A flat, greasy patch ringed by charge is an awkward thing to bind. Oily side chains want to be covered by other oily side chains, while the charged groups around them want partners of opposite sign and lose out if they are buried without one. The C-terminal domain of a bacterial FecR protein, our target, poses this problem. The binder is a nanobody, a small single-domain antibody that reaches its target through three loops, CDR1, CDR2 and CDR3. Every structure and every change in binding described here was computed by a model; none was measured in a laboratory.

Target, the FecR C-terminal domain: MEYISWKDGYMQLNKATLTDVLKKIGRYYNIEFNYDAALNLQDQTCSGKLFLSDNLNDVLESFSKMTFLEYITMNDGVIYIDRPGKL
Starting nanobody: QVQLQESGGGLVQAGGSLRLTCALSERTLGFRFIGWFRQPPGKEREFVASLLVRFNRPHYTDSVKGRFTISRDNAENTLYLQMNSLKTEDTAVYYCAASRGRNYDNEDDYDYWGQGTQVTVSS

Predicted starting complex, target first:
Amino acid sequence: MEYISWKDGYMQLNKATLTDVLKKIGRYYNIEFNYDAALNLQDQTCSGKLFLSDNLNDVLESFSKMTFLEYITMNDGVIYIDRPGKL
Amino acid sequence: QVQLQESGGGLVQAGGSLRLTCALSERTLGFRFIGWFRQPPGKEREFVASLLVRFNRPHYTDSVKGRFTISRDNAENTLYLQMNSLKTEDTAVYYCAASRGRNYDNEDDYDYWGQGTQVTVSS
């Protein structure tokens, strides 16, 4: 069963779609994500506890470790999501 | 073996323009960032501009915003720096560099460097 639910201090993720998780993080912290559609994040899921804090970077680092995604800032108000990849 | 080679440097009058070219031995999409640094005479090398390649998003140091444009070509092996409204303080050796890291302006994240091209802006 696939869902995202709120708990005190964290999001509980059960096969949650990566795009849905990013949308919720973006709404919570009032930030915009950008990623290449070729990554097919809508077809990928993650499970676990994502602890939320006042520090967005801690949350993004935790999400990055859970999903093996990377996040990149360009100081333009957008967080770019990519995969560590080649070519 | 990644190789980068700059060209297009030279002597130009203040107010003039130059276009620097960086030829890469690999496709630009093989890197996260490709950018330009410069070393003015007697000073430390400093960030000029970088391109987040996959998203085609540039970032410029404040002193060159509106005057310099970074771009890449459709063949994806070449990076350009269009330098307009040049000032004497733009005089430097310009280096092309490539990174697979996460930081656009941190020299330490750039593992591959060209040999540099001299740009001299005369008053």
């Amino acid at each position: 069963m696939e869902y995202i639910s709120w708990k005190d201090g964290y999001m509980q993720l059960n096969k949650a779609t990566l795009t849905d998780v990013l949308k919720k993080i973006g709404r919570y912290y009032n930030i915009e994500f950008n990623y290449d559609a070729a990554l097919n994040l809508q077809d990928q899921t993650c499970s676990g506890k994502l602890f939320l804090s006042d520090n967005l970077n801690d949350v993004l680092e935790s999400f990055s470790k859970m999903t093996f995604l990377e996040y990149i800032t360009m100081n333009d108000g957008v967080i770019y999501i990519d995969r560590p990849g080649k070519l | 073996q990644v190789q980068l080679q700059e060209s297009g440097g030279g002597l130009v009058q203040a107010g003039g323009s130059l276009r620097l070219t960086c030829a890469l031995s690999e496709r630009t999409l093989g890197f996260r960032f490709i950018g330009w640094f410069r070393q003015p005479p007697g000073k430390e090398r400093e960030f000029v501009a970088s391109l987040l390649v996959r998203f085609n998003r540039p970032h410029y140091t404040d002193s060159v915003k509106g005057r310099f444009t970074i771009s890449r070509d459709n063949a994806e092996n070449t990076l350009y720096l269009q330098m307009n409204s040049l000032k004497t303080e733009d005089t430097a050796v310009y280096y092309c560099a490539a990174s697979r890291g996460r930081n656009y302006d941190n020299e330490d994240d750039y593992d591959y460097w060209g040999q540099g091209t001299q740009v001299t802006v005369s008053s």

Residues are numbered sequentially along each chain. On the target, I72, M74 and Y80 form the oily center of the site. Acidic residues surround it (D36, E61, E70, D76 and D82), but so do the basic residues R83 and K86. In the starting model, the nanobody set F33, L52 and F55 against the oily surface and paired four arginines, R32, R54, R57 and R102, with the acids. H59 and Y104 added contacts around M74 and N75. Substitutions were then tried in steps, each on the working design, meaning the best one so far.

The opening step was F33G, in CDR1. It is computed to be unfavorable, and the working design stayed as it was. F33 had rested against the target's I72 and M74. Glycine has no side chain to cover them, which probably accounts for the loss, although the model gave no reliable placement for the new residue.

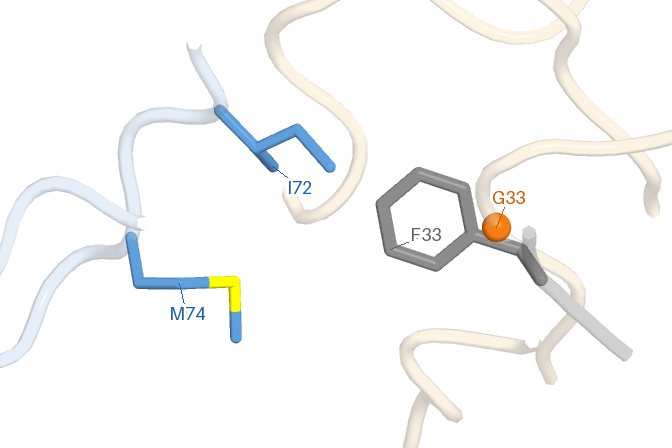
F33G in close-up, with the old side chain in gray, the new residue in orange and the target's I72 and M74 in blue. These views use one predicted model apiece and draw its polar contacts as dashes; a bond that most other predictions lack is treated as absent in the text.

Next came R32Q, also in CDR1. This too was a poorer predicted binder and was not kept. R32 had formed salt bridges with the target's E70 and D82 while lying against I72. Glutamine is polar but uncharged, so it cannot form a salt bridge with either acid. That is the likely cost, though the position of Q32 was uncertain.

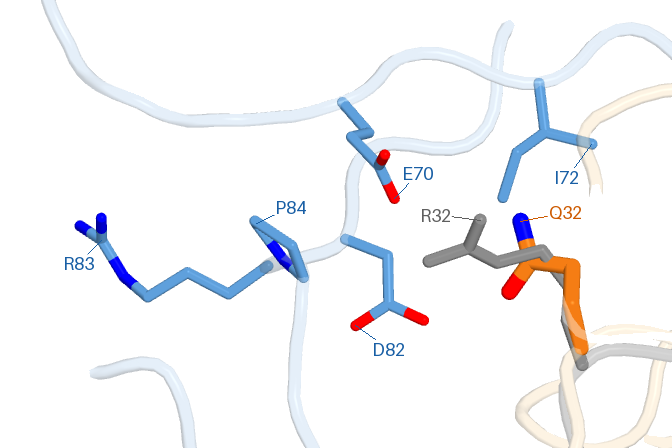
R32Q laid onto the earlier design's pose, with the target's E70, I72, D82, R83 and P84.

The following step, G30M, put a long, oily side chain at the edge of CDR1. The prediction hardly moved, and the working design was retained. G30 had only just reached the target's L87, and M30 found no lasting contact of its own. Elsewhere, R54 gained packing against D36 while L52 lost its packing against I72. These small shifts may have offset each other.

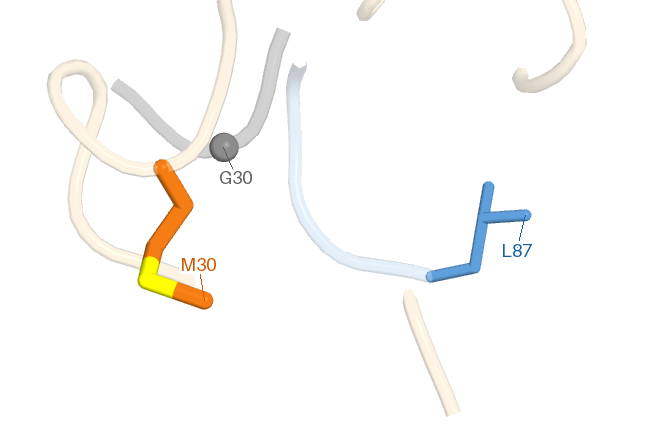
G30M in close-up beside the target's L87.

R57L moved attention to CDR2. It is computed to be unfavorable, so R57 remained. This arginine had formed a salt bridge with the target's D76 and both hydrogen-bonded to and packed on Y80. Leucine can do only the oily part of that work. Still, its modelled position was not trustworthy, so the contacts don't show which loss mattered.

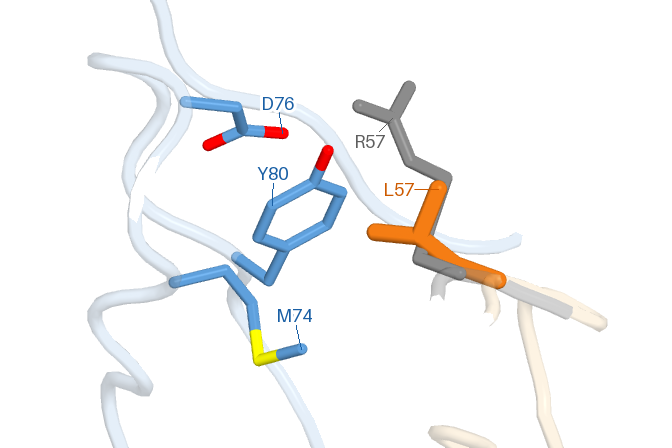
R57L in close-up, with the target's M74, D76 and Y80.

The next step paired R32P with N56G. The result was a much poorer predicted binder, and neither substitution was carried forward. R32 had its salt bridges to E70 and D82 to lose, and proline, like glutamine before it, has no charge to replace them. N56, in CDR2, had no lasting contact with the target. The lost charge at position 32 probably contributed, but the two changes were never separated, and neither new residue was placed with confidence.

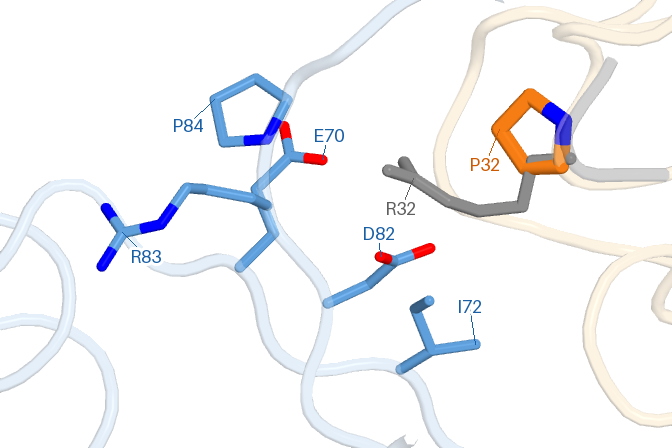
R32P laid onto the earlier design's pose, with the target's E70, I72, D82, R83 and P84.

R57Y and H59M, both in CDR2, were then tried together. The pair is computed to be unfavorable and was dropped. R57 had its contacts with D76 and Y80, while the side chain of H59 hydrogen-bonded to the backbone of M74 and packed on that residue. Methionine is a poor replacement for a hydrogen-bonding side chain, which may be part of the cost. With both positions changed and neither clearly placed, the blame can't be divided.

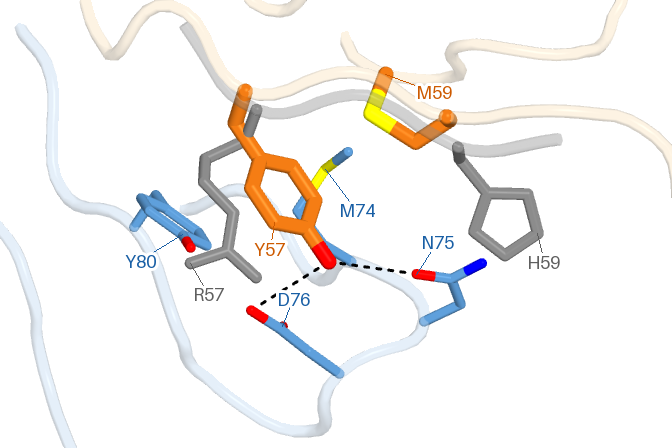
R57Y and H59M in close-up, with the target's M74, N75, D76 and Y80.

F55G, again in CDR2, came next. It made a far poorer predicted binder, and F55 stayed. The phenylalanine had covered the target's N34, Y35 and Y80. Glycine removes that whole aromatic surface, the probable reason for so large a drop, though the model could not settle on a pose for the variant.

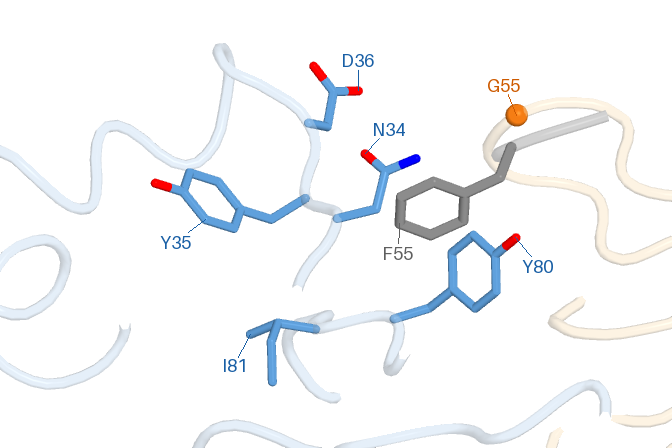
F55G laid onto the earlier design's pose, with the target's N34, Y35, D36, Y80 and I81.

Then R57N was combined with Y104L, in CDR3. Together they are computed to be unfavorable, and the working design did not change. R57 again stood to lose its links to D76 and Y80. Y104 had packed on M74 and hydrogen-bonded to N75; leucine could manage the first but not the second. Neither new side chain had a dependable position, and the contacts don't reveal which substitution did the harm.

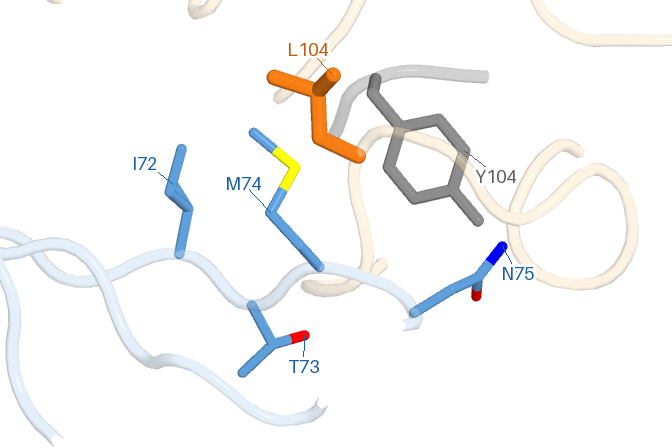
Y104L in close-up, with the target's I72, T73, M74 and N75.

R100G, in CDR3, changed an arginine that had no lasting contact with the target. It is computed to be favorable, and it became part of the working design. G100 itself came only marginally near the target's G85. The visible gain was elsewhere, where R57 now packed on M74 and D76. Removing a bulky, charged side chain that had no partner may have let the interface settle, but the contacts offer only a hint of this.

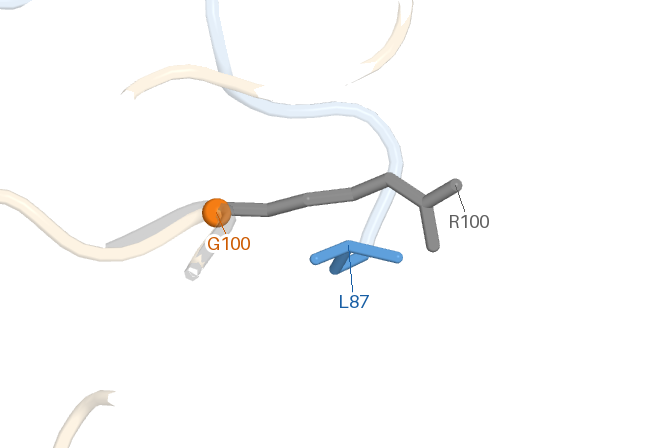
R100G in close-up near the target's L87.

With G100 in place, R54K in CDR2 was tried alongside R102I in CDR3. The combination was a far poorer predicted binder and was rejected. R54 packed on D36 and formed a salt bridge with D82. R102 formed a salt bridge with E61, hydrogen-bonded to the backbone of Y71 and packed on E70 and Y71. Lysine keeps the positive charge, whereas isoleucine gives it up, so the lost pairing with E61 is a reasonable suspect. It remains a suspicion, because the two were not tested apart and the model was unsure of both.

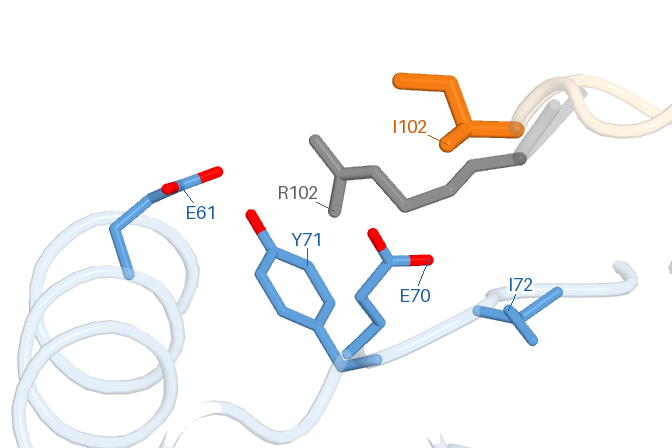
R102I laid onto the earlier design's pose, with the target's E61, E70, Y71 and I72.

L52F and R54H, both in CDR2, followed. Their effect is computed to be strongly unfavorable, and the working design was kept. L52 had packed on all three residues of the oily center, I72, M74 and Y80. Phenylalanine is also oily but bulkier, and may not have fitted the same space. Histidine, meanwhile, is a weaker candidate than arginine for pairing with D82. No clear pose emerged to say which mattered more.

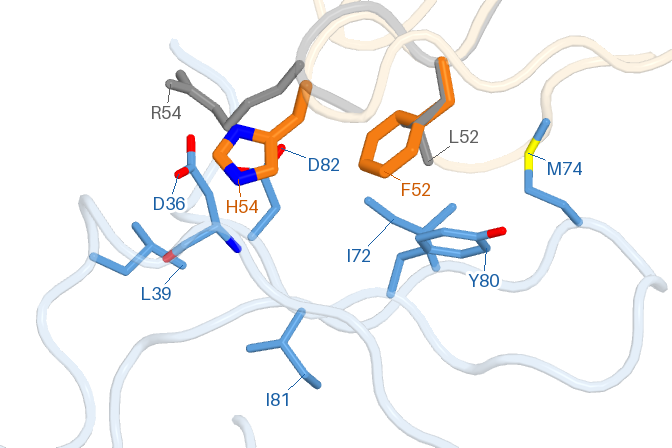
L52F and R54H laid onto the earlier design's pose, with the target's D36, L39, I72, M74, Y80, I81 and D82.

The next pair was G30N in CDR1 and R57V in CDR2. This was a better predicted binder, and both substitutions joined the working design. N30 came just within reach of K86 and L87. V57 gave up the salt bridge with D76 and the hydrogen bond to Y80, yet still packed on M74 and Y80. Apparently the charge at position 57 could be spared here, provided the oily contact held. Leucine had fared worse at the same position, but without a reliable pose and before R100G, and the contacts don't explain the difference. Nor can the gain be assigned to either substitution alone.

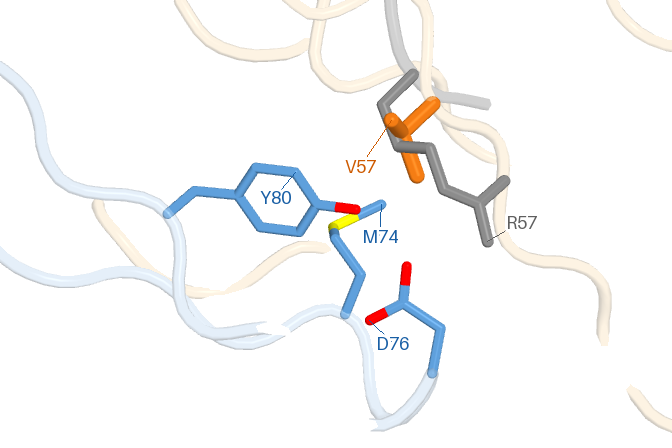
R57V in close-up, with the target's M74, D76 and Y80.

L52N in CDR2 and R102Y in CDR3 were introduced together. They made a much poorer predicted binder, and neither was adopted. L52 still covered I72, M74 and Y80, and asparagine would place a polar group against that oily surface. R102 still paired with E61, and tyrosine cannot form a salt bridge there. Both losses are plausible causes, but they arrived together, and the new residues had no firm placement.

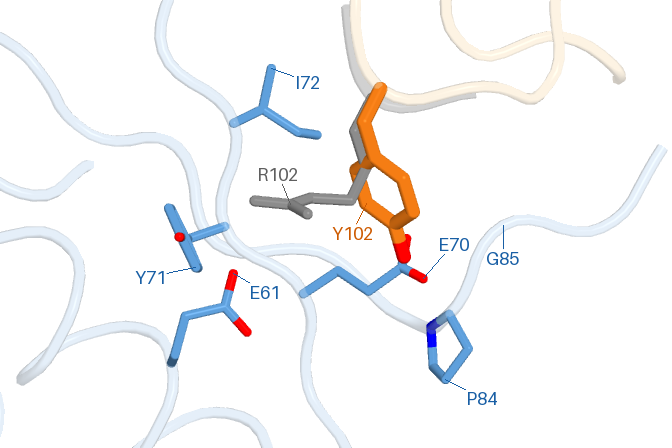
R102Y laid onto the earlier design's pose, with the target's E61, E70, Y71, I72, P84 and G85.

Y104P, in CDR3, tested that tyrosine position alone. Its predicted effect was neutral, and Y104 was retained. P104 kept the packing on M74 but lost the hydrogen bond to N75, and H59 lost its hydrogen bond to the backbone of M74 as well. The preserved oily contact may have been enough to hold the prediction level.

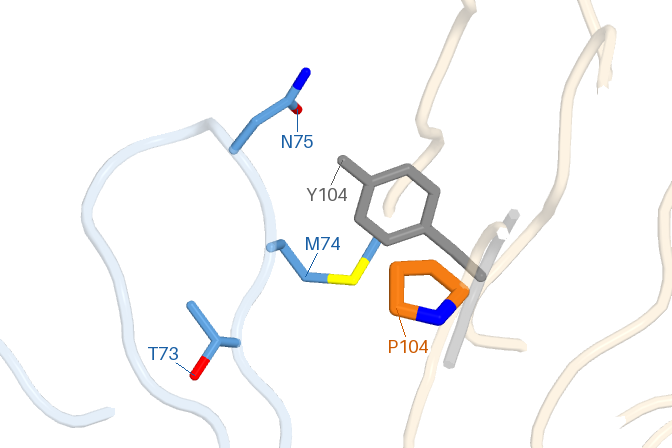
Y104P in close-up, with the target's T73, M74 and N75.

R54S, in CDR2, came next. It is computed to be strongly favorable, and S54 entered the working design. R54 had formed salt bridges with D36 and D82 and packed on D36, but it also sat close to R83, which carries the same charge. S54 instead hydrogen-bonded to D82 and K86. Around it, E26 packed on L87, the backbone of L29 hydrogen-bonded to K86, and the backbones of N30 and L87 bonded to each other. R32 lost its salt bridge with E70. A plausible reading is that a small, neutral, polar residue relieved the repulsion from R83 and suited this mixed-charge corner better.

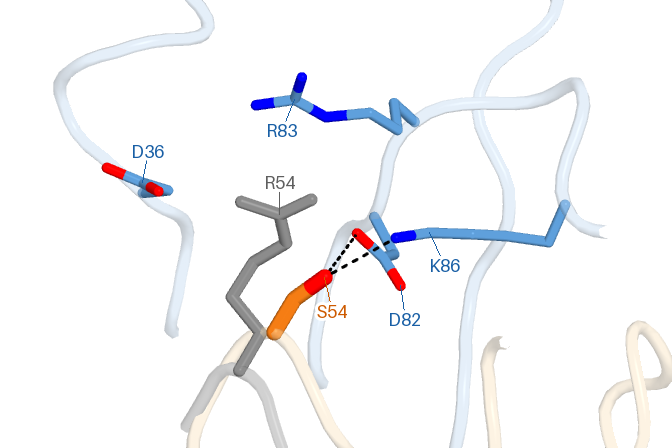
R54S in close-up, with the target's D36, D82, R83 and K86.

N106D, in CDR3, swapped a neutral side chain for an acidic one of similar size. The prediction was essentially unchanged, and N106 stayed. Neither residue had a lasting contact with the target, which fits the lack of effect.

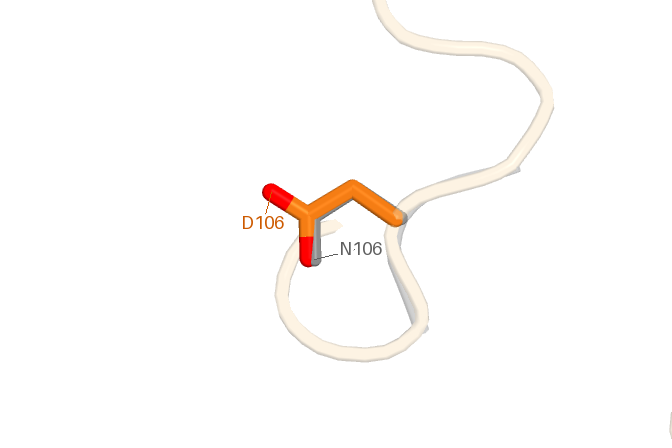
N106D in close-up, with no target residue near enough to be drawn.

That was the end of the run. The best design carried G30N, R54S, R57V and R100G, and is predicted to bind far better than the starting nanobody.

Final nanobody: QVQLQESGGGLVQAGGSLRLTCALSERTLNFRFIGWFRQPPGKEREFVASLLVSFNVPHYTDSVKGRFTISRDNAENTLYLQMNSLKTEDTAVYYCAASGGRNYDNEDDYDYWGQGTQVTVSS

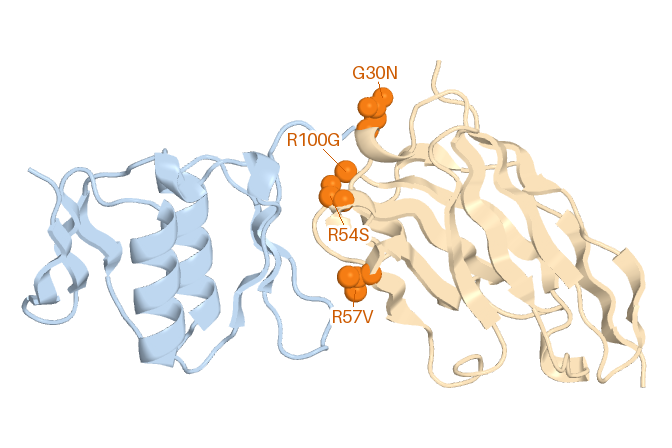
The whole final complex, with the target in pale blue, the nanobody in pale orange and the side chains that differ from the start as orange spheres.

What does this target want from a binder? The predictions favor oily cover over the center of the site. F33 on I72 and M74, and F55 on N34, Y35 and Y80, each proved costly to replace with glycine. L52 probably belongs with them, since neither a bulkier aromatic nor a polar residue served there, although both came with other changes.

The acidic rim calls for positive charge in selected places. R32 pairs with D82, and neither uncharged replacement was tolerated, one of them tested alone. R102 pairs with E61 and E70 in the final model. Both of its uncharged replacements coincided with large losses, but always in company.

More arginine is not automatically better. Near D82, R83 and K86, position 54 favored small, neutral and polar serine. Position 57 accepted valine, which kept contact with M74 and Y80, but leucine, tyrosine and asparagine did not help in the steps where they appeared. At position 100, glycine was preferred to an arginine with no partner.

Other positions are less settled. H59 may be worth keeping for its hydrogen bond to the backbone of M74, but it was changed only once, in a pair. Position 104 seems to need contact with M74 more than a hydrogen bond to N75. Above all, the predictions advise against stripping cover from the oily center, removing charge that faces an acid, or leaving an arginine beside the target's own basic residues.